User: The target is a YCII-related domain-containing protein from Orbiliaceae: MAASTFIIVPDHPSAPRLEVRPKHFSKIAAEESNPETASASRTLMGGAYLAEQPRTLDATTWGFEGSALVLELPEGAGEEGAKEWLRTDPYSAGGVWDWEKARIIKFRAGVSNPQDLSAGK

The starting minibinder is: NEFEDPFDKYFVLNLFFRSGGEINTFSISFPMSSESDEELEEYLEKMDERVEEMPMSKKDKKKLKKMARQQMRRFFFYFKAFRREAKKAAQ

This is the structural model for those sequences.
């Protein structure tokens, strides 16, 4: 069973998020237009986080601070697997996400295995 | 462990959906600090009202509400789980 990985990744200070955002949305829209690609590419769900509640629908006013993301990754992918999956995202390639400050939590469906317990320490 | 608690923030989720033969975007926002089922239900009802005001068919409104509710519930769960993990790292 695939594991869910939750990521909170801040933007770099003065990140060019608004400049890059149309590329990010264009990629998503193109994938949704192709049902087979959209079905195969549901490994990333997420959105932005802001310091304040948005007051308008105009994103230029929102004060972006970063992203919160969910990935469905193969078991054993780890933190580096998550970063590798996201390396080609326009927000990574365009210098928006500060990966040094990212926070990553893995969720296992889960039953402890006695062998796993013996691996402690 | 350098987890910081980011939960004074607001999350904006962008949903992409098909309506009228086009791909459209619907944005929903809610506080990352929300934990209670009562808070969640208040946000879901406000979101439903926003969808009802959109210029789209009744069928498309129903589909969008279902999708948006599902995603908001998932992110409330993930933010609660993340907050719990952040507390453990800060002890």
């Amino acid at each position: 069973m695939a594991a869910s990985t939750f990521i909170i990744v801040p933007d770099h200070p003065s990140a060019p998020r608004l400049e890059v955002r149309p590329k990010h949305f264009s990629k998503i829209a193109a994938e949704e237009s192709n049902p087979e690609t959209a079905s195969a590419s549901r490994t990333l769900m997420g959105g932005a986080y802001l310091a304040e509640q948005p007051r308008t629908l105009d994103a230029t006013t929102w004060g972006f601070e970063g992203s919160a993301l969910v990935l469905e990754l193969p078991e054993g992918a780890g933190e580096e697997g998550a970063k590798e999956w996201l390396r080609t995202d326009p927000y990574s390639a365009g210098g928006v996400w500060d990966w040094e400050k990212a926070r990553i939590i893995k969720f296992r469906a889960g039953v402890s295995n006695p062998q796993d317990l013996s691996a402690g320490k | 462990n350098e987890f910081e608690d980011p939960f004074d923030k607001y999350f904006v989720l962008n949903l992409f959906f098909r309506s009228g033969g086009e791909i459209n975007t619907f944005s929903i926002s809610f506080p990352m600090s929300s934990e209670s089922d009562e808070e969640l239900e208040e946000y879901l009802e406000k979101m439903d009202e926003r969808v009802e005001e959109m210029p789209m068919s009744k069928k498309d409104k129903k589909k969008l509400k279902k999708m948006a509710r599902q995603q908001m519930r998932r992110f409330f769960f993930y933010f609660k789980a993340f907050r719990r993990e952040a507390k453990k790292a800060a002890q």

Model: All structures and outcomes here are model predictions, and none has been checked by experiment.

User: The first step is N14E. The binder's Asn14, in its first strand, rests against the target's Phe25. What happens?

Model: Predicted binding is essentially unchanged, so the start remains the running best. Glu14 forms a salt bridge with the target's Arg21 and meets Trp62, but leaves Phe25, perhaps an even trade.

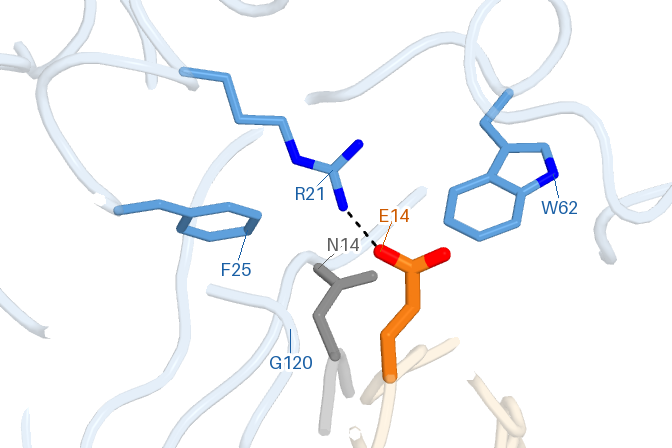
N14E near the target's Arg21, Phe25 and Trp62, with the old side chain gray, the new one orange and target residues blue. These views use one predicted model apiece and draw its polar contacts as dashes; the discussion ignores those that don't recur across predictions.

User: What about R50A with Q71A? Arg50, in the binder's first helix, has no lasting target contact; Gln71, in the second, touches the target's Met45.

Model: The modelled interaction holds level, and neither is kept. Ala71 still reaches Met45 and Ala50 touches nothing, suggesting that both original side chains contribute little.

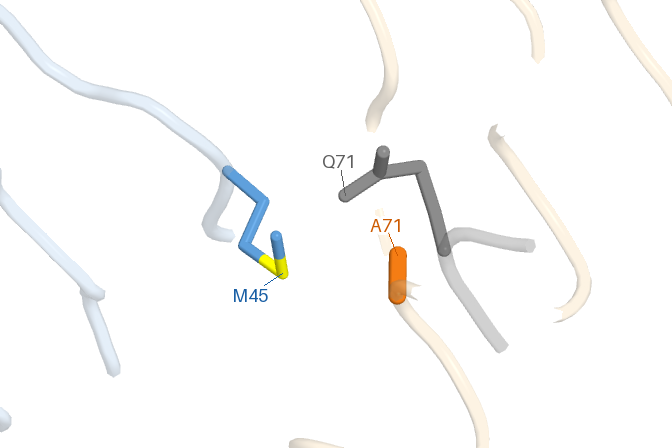
Q71A beside the target's Met45.

User: And Y10P? The binder's Tyr10 makes a backbone hydrogen bond with the target's Leu50 and lies against Glu52 and Gln53.

Model: This is predicted to impair binding and is dropped. Pro10 retains those contacts and also leans on Leu50, so contacts alone don't explain it. Proline's rigid ring may suit this strand position poorly.

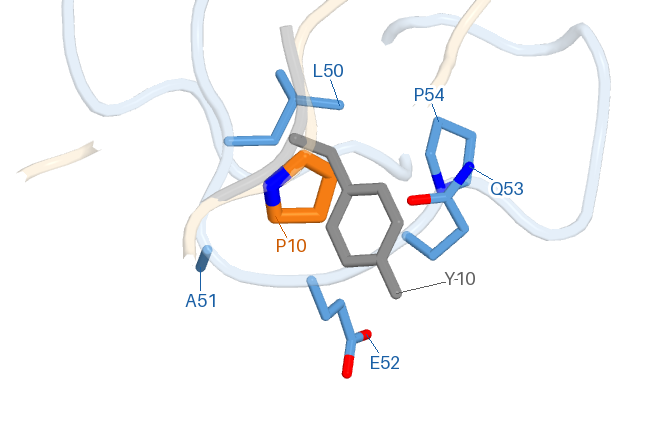
Y10P alongside target residues Leu50 to Pro54.

User: How does L13P fare? Leu13, in the same binder strand, sits against the target's Gly46.

Model: It makes no real difference to predicted binding, and Leu13 stays. The binder shifts, with Pro13 only grazing Gly46 and Gly47, while its Asn14 gains a backbone bond to Gly46 that may compensate.

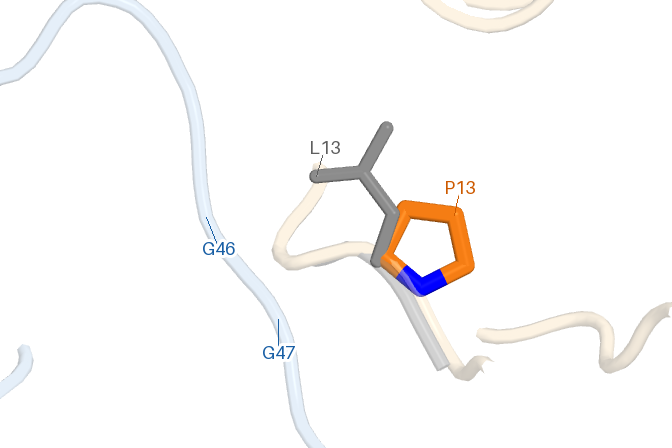
L13P near the target's Gly46 and Gly47.

User: Take E4D, R18N and F82Y together. The binder's Glu4 hydrogen-bonds through backbone to the target's Arg103, and Arg18 bonds to the target's Glu32 backbone. Binder Phe82 covers the target's Phe6, Ile8, Arg103 and Ile105.

Model: The modelled interaction gets weaker, so all are discarded. The shorter Asp4 and Asn18 lose their bonds, while Tyr82 keeps the same neighbours. The lost bonds or a hydroxyl on a mostly greasy patch could be responsible.

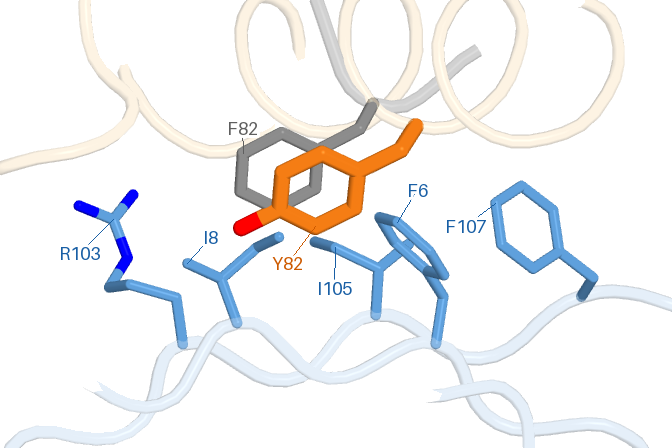
F82Y among the target's Phe6, Ile8, Arg103 and Ile105.

User: Suppose N14E comes with F16P and M67K. The binder's Asn14 touches the target's Phe25, Phe16 touches Phe25 and Ile28, and Met67, in the second helix, has no regular partner.

Model: The modelled interaction gets much stronger, making this the running best. In a shifted pose, Glu14 pairs with the target's Arg21, contacts Phe25 and Gly47, and bonds backbone to backbone with Gly46. Pro16 keeps the old contacts, and Lys67 forms a salt bridge with the target's Glu32. N14E alone was neutral, so the gain presumably needs one or both companions, perhaps to reseat the strand or add a second charge pair.

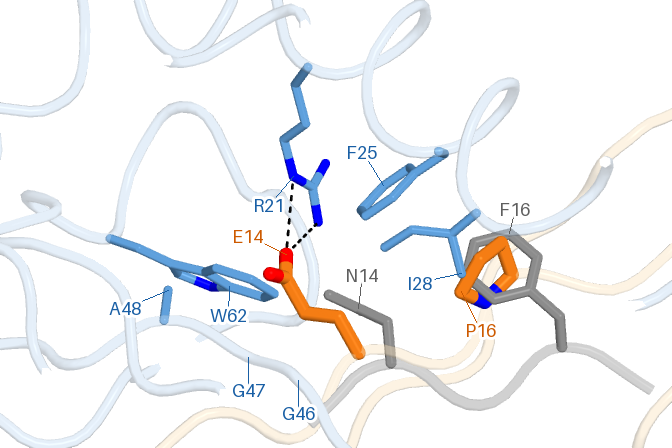
N14E and F16P with the target's Arg21, Phe25, Ile28 and Gly46.

User: From there, what do I23M and F77V do? The binder's Ile23, in its second strand, meets the target's Ala29, and helical Phe77 just brushes the target's Val111.

Model: They are predicted to impair binding and are not kept. Met23 still meets Ala29 and Val77 reaches the target's Pro114, but binder Pro16 loses the target's Phe25. That loss may matter, though neither replacement can be singled out.

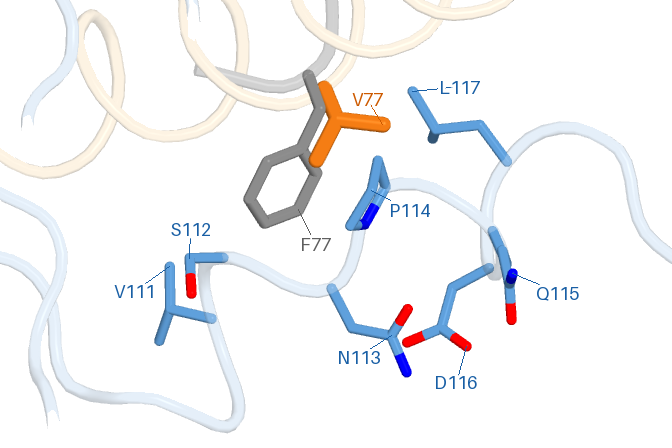
F77V near the target's Val111 and Pro114.

User: What about V12E? The binder's Val12 pairs its backbone with the target's Ala48 and nestles against Leu50 and Trp62.

Model: Predicted binding stays about the same, and Val12 remains. Glu12 keeps Ala48 and Trp62 and gains a salt bridge to the target's Arg21, possibly offsetting the lost hydrophobic contact with Leu50.

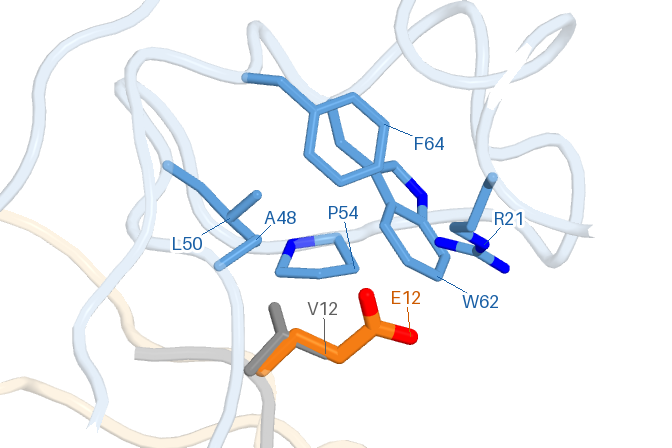
V12E among the target's Arg21, Ala48, Leu50 and Trp62.

User: And E2I with D5R, in the binder's opening loop? Glu2 has no settled contact, while Asp5 now forms a salt bridge with the target's Arg103.

Model: The modelled interaction is little changed, so neither carries forward. Ile2 settles on the target's Ile8 and Tyr49, and Arg5 loses the bridge. The new packing may balance the lost charge pair.

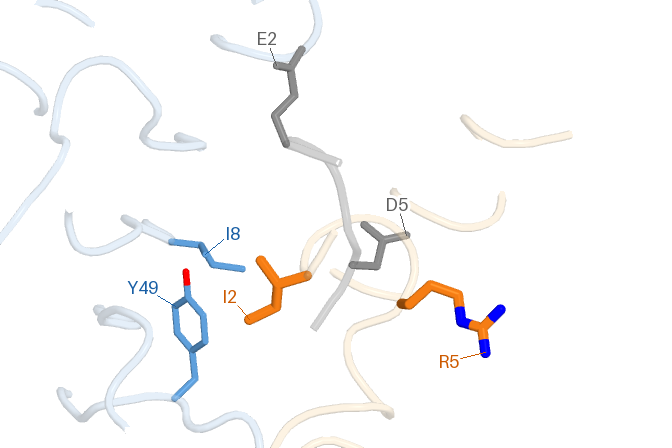
E2I and D5R with the target's Ile8 and Tyr49, the old binder overlaid on the new pose.

User: How about F11M? The binder's Phe11 spreads across the target's Met45, Gly47, Ala48 and Ala68.

Model: A weaker modelled interaction results, so Phe11 stays. Met11 retains only Gly47 and Ala68, and binder Glu14 loses its backbone bond to the target's Gly46. A broad ring probably covers these small residues better than a flexible chain.

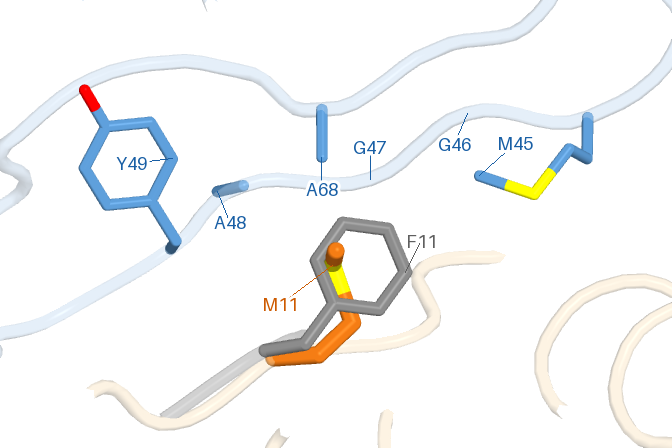
F11M over target residues Met45 to Tyr49 and Ala68.

User: Consider F82V with A86V. The binder's Phe82 lies on the target's Phe6, Ile8, Arg103 and Ile105, and Ala86 hardly reaches Arg103.

Model: The pair is predicted to impair binding and is set aside. Val82 touches just the target's Phe6 and Phe107, and Val86 skims Ile105. Valine probably underfills the patch, although the replacement at 86 could also contribute.

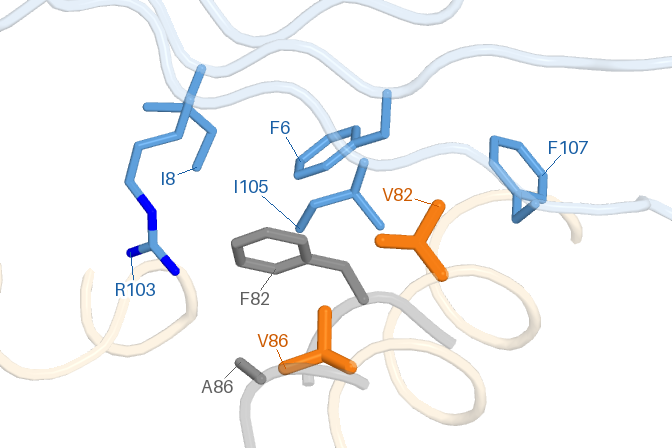
F82V and A86V by the target's Phe6, Ile8, Arg103, Ile105 and Phe107.

User: What does Y78A do? The binder's helical Tyr78 hydrogen-bonds to the target's Ser4 and presses on Ser4, Val70 and Phe107.

Model: It is predicted to improve binding and joins the running best. Ala78 gives up the hydrogen bond and sits against the target's Phe6 and Phe107. Tyrosine may have been too bulky for the helix to settle comfortably.

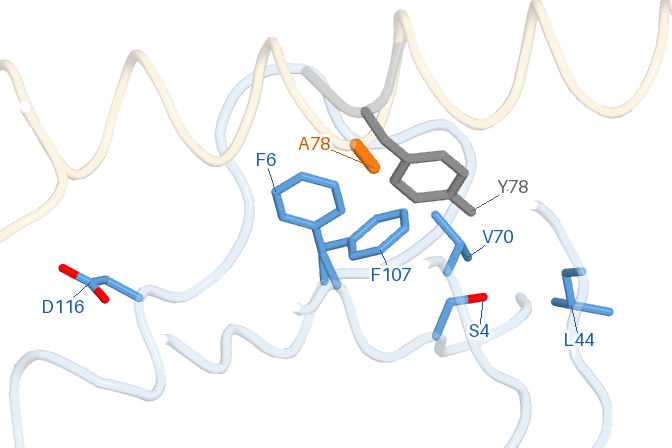
Y78A with the target's Ser4, Phe6, Val70 and Phe107.

User: And F3M? In the binder's opening loop, Phe3 leans on the target's Arg103 and Ile105.

Model: The modelled interaction barely moves, and Phe3 is retained. Met3 makes no consistent contact, which suggests the ring's packing adds little.

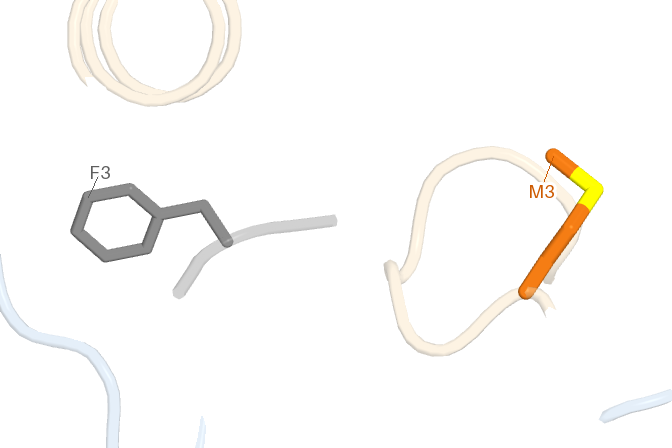
F3M with the old binder overlaid on the new pose and no target residue near enough to draw.

User: What of P6E with Q71W? The binder's Pro6 touches the target's Ile8, and Gln71 touches Leu44 and Met45.

Model: Here the modelled interaction gets stronger, and both enter the running best. Glu6 has no stable partner, whereas Trp71 covers the target's Leu44, Met45 and Gly46 and hydrogen-bonds to the Leu44 backbone. The large ring, offering packing that neither glutamine nor alanine can match, is the likelier cause, though it is not tested alone.

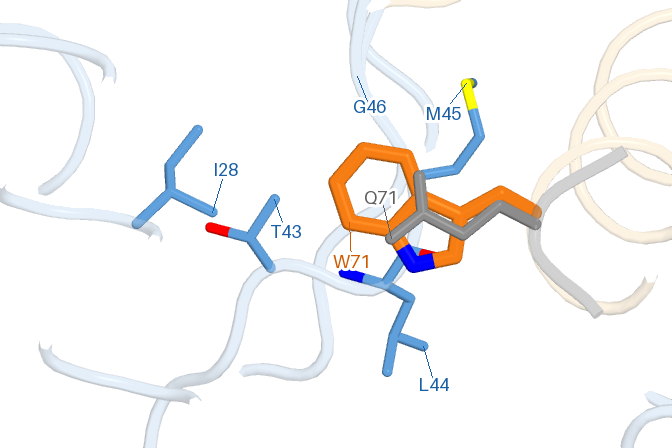
Q71W against the target's Leu44, Met45 and Gly46.

User: Now take L13K, E14I and R73F. The binder's Leu13 grazes the target's Gly46 and Gly47, Glu14 engages Arg21, Phe25, Gly46 and Gly47, and Arg73 meets the target's Pro114.

Model: The modelled interaction gets far weaker, and none is kept. The pose shifts: Lys13 bonds to the Gly46 backbone, Ile14 touches only the target's Trp62, and Phe73 loses contact. Losing the Arg21 salt bridge is one plausible cause.

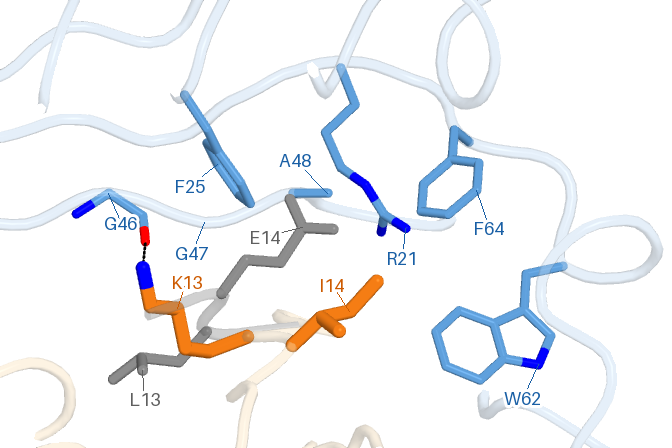
E14I and L13K near the target's Arg21, Phe25, Gly46 and Trp62.

User: How do E14A and S27M compare? Glu14 has those same partners, and Ser27, in the binder's second strand, scarcely touches the target's Trp62.

Model: They are predicted to impair binding sharply and are dropped. Ala14 holds nothing, Met27 still only brushes Trp62, and the binder moves, its Phe11 losing the target's Met45 and Tyr49. Glu14 may be steadying the whole strand.

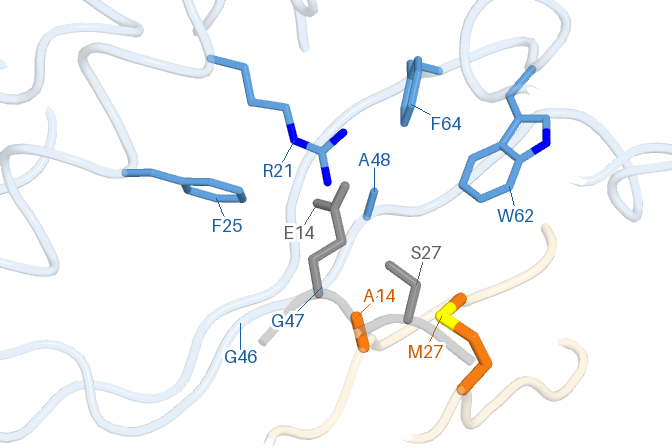
E14A and S27M near the target's Arg21, Phe25 and Trp62.

User: And K9Q, E14N and I23L? The binder's Lys9 touches the target's Leu50 and pairs with Glu65, Glu14 pairs with Arg21, and Ile23 rests on Ser26 and Ala29.

Model: Predicted binding falls steeply, so the running best stands. In a shifted pose, Gln9 swaps the salt bridge for a hydrogen bond, and Leu23 hardly reaches Ala29. Asn14 keeps the target's Phe25 and the Gly46 backbone bond but loses Arg21. Every removal of Glu14 fares badly, implicating its charge, although other replacements always accompany it.

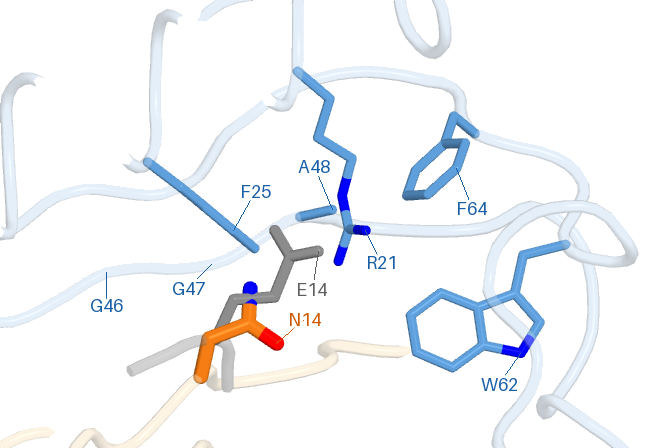
E14N with the target's Arg21, Phe25 and Gly46.

User: Which design is best overall, and what does this target want?

Model: The best carries P6E, N14E, F16P, M67K, Q71W and Y78A, and is predicted to bind far better than the start: NEFEDEFDKYFVLELPFRSGGEINTFSISFPMSSESDEELEEYLEKMDERVEEMPMSKKDKKKLKKKARQWMRRFFFAFKAFRREAKKAAQ

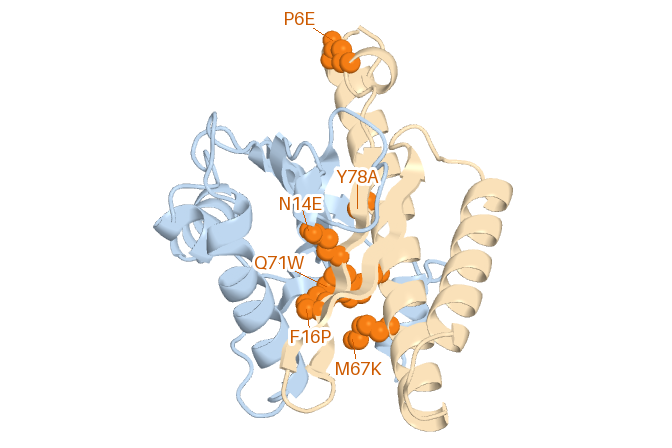
The final complex, with the target pale blue, the binder pale orange and side chains that differ from the start as orange spheres.

The predictions favor a binder strand whose positions 10, 12 and 14 pair their backbones with the target's Leu50, Ala48 and Gly46, with a broad aromatic ring at 11. They favor glutamate at 14 facing the target's Arg21, in combination with proline at 16 on Phe25 and lysine at 67 facing Glu32.

Along the binder's second helix, they favor a small residue at 78 beside the target's Phe6 and Phe107, probably tryptophan at 71 over Leu44 to Gly46, and phenylalanine at 82 on the Phe6, Ile8 and Ile105 patch.

They argue against proline at binder position 10, methionine at 11 and tyrosine at 78 and, on evidence from combined replacements, against removing the charge at 14 or putting valine or tyrosine at 82.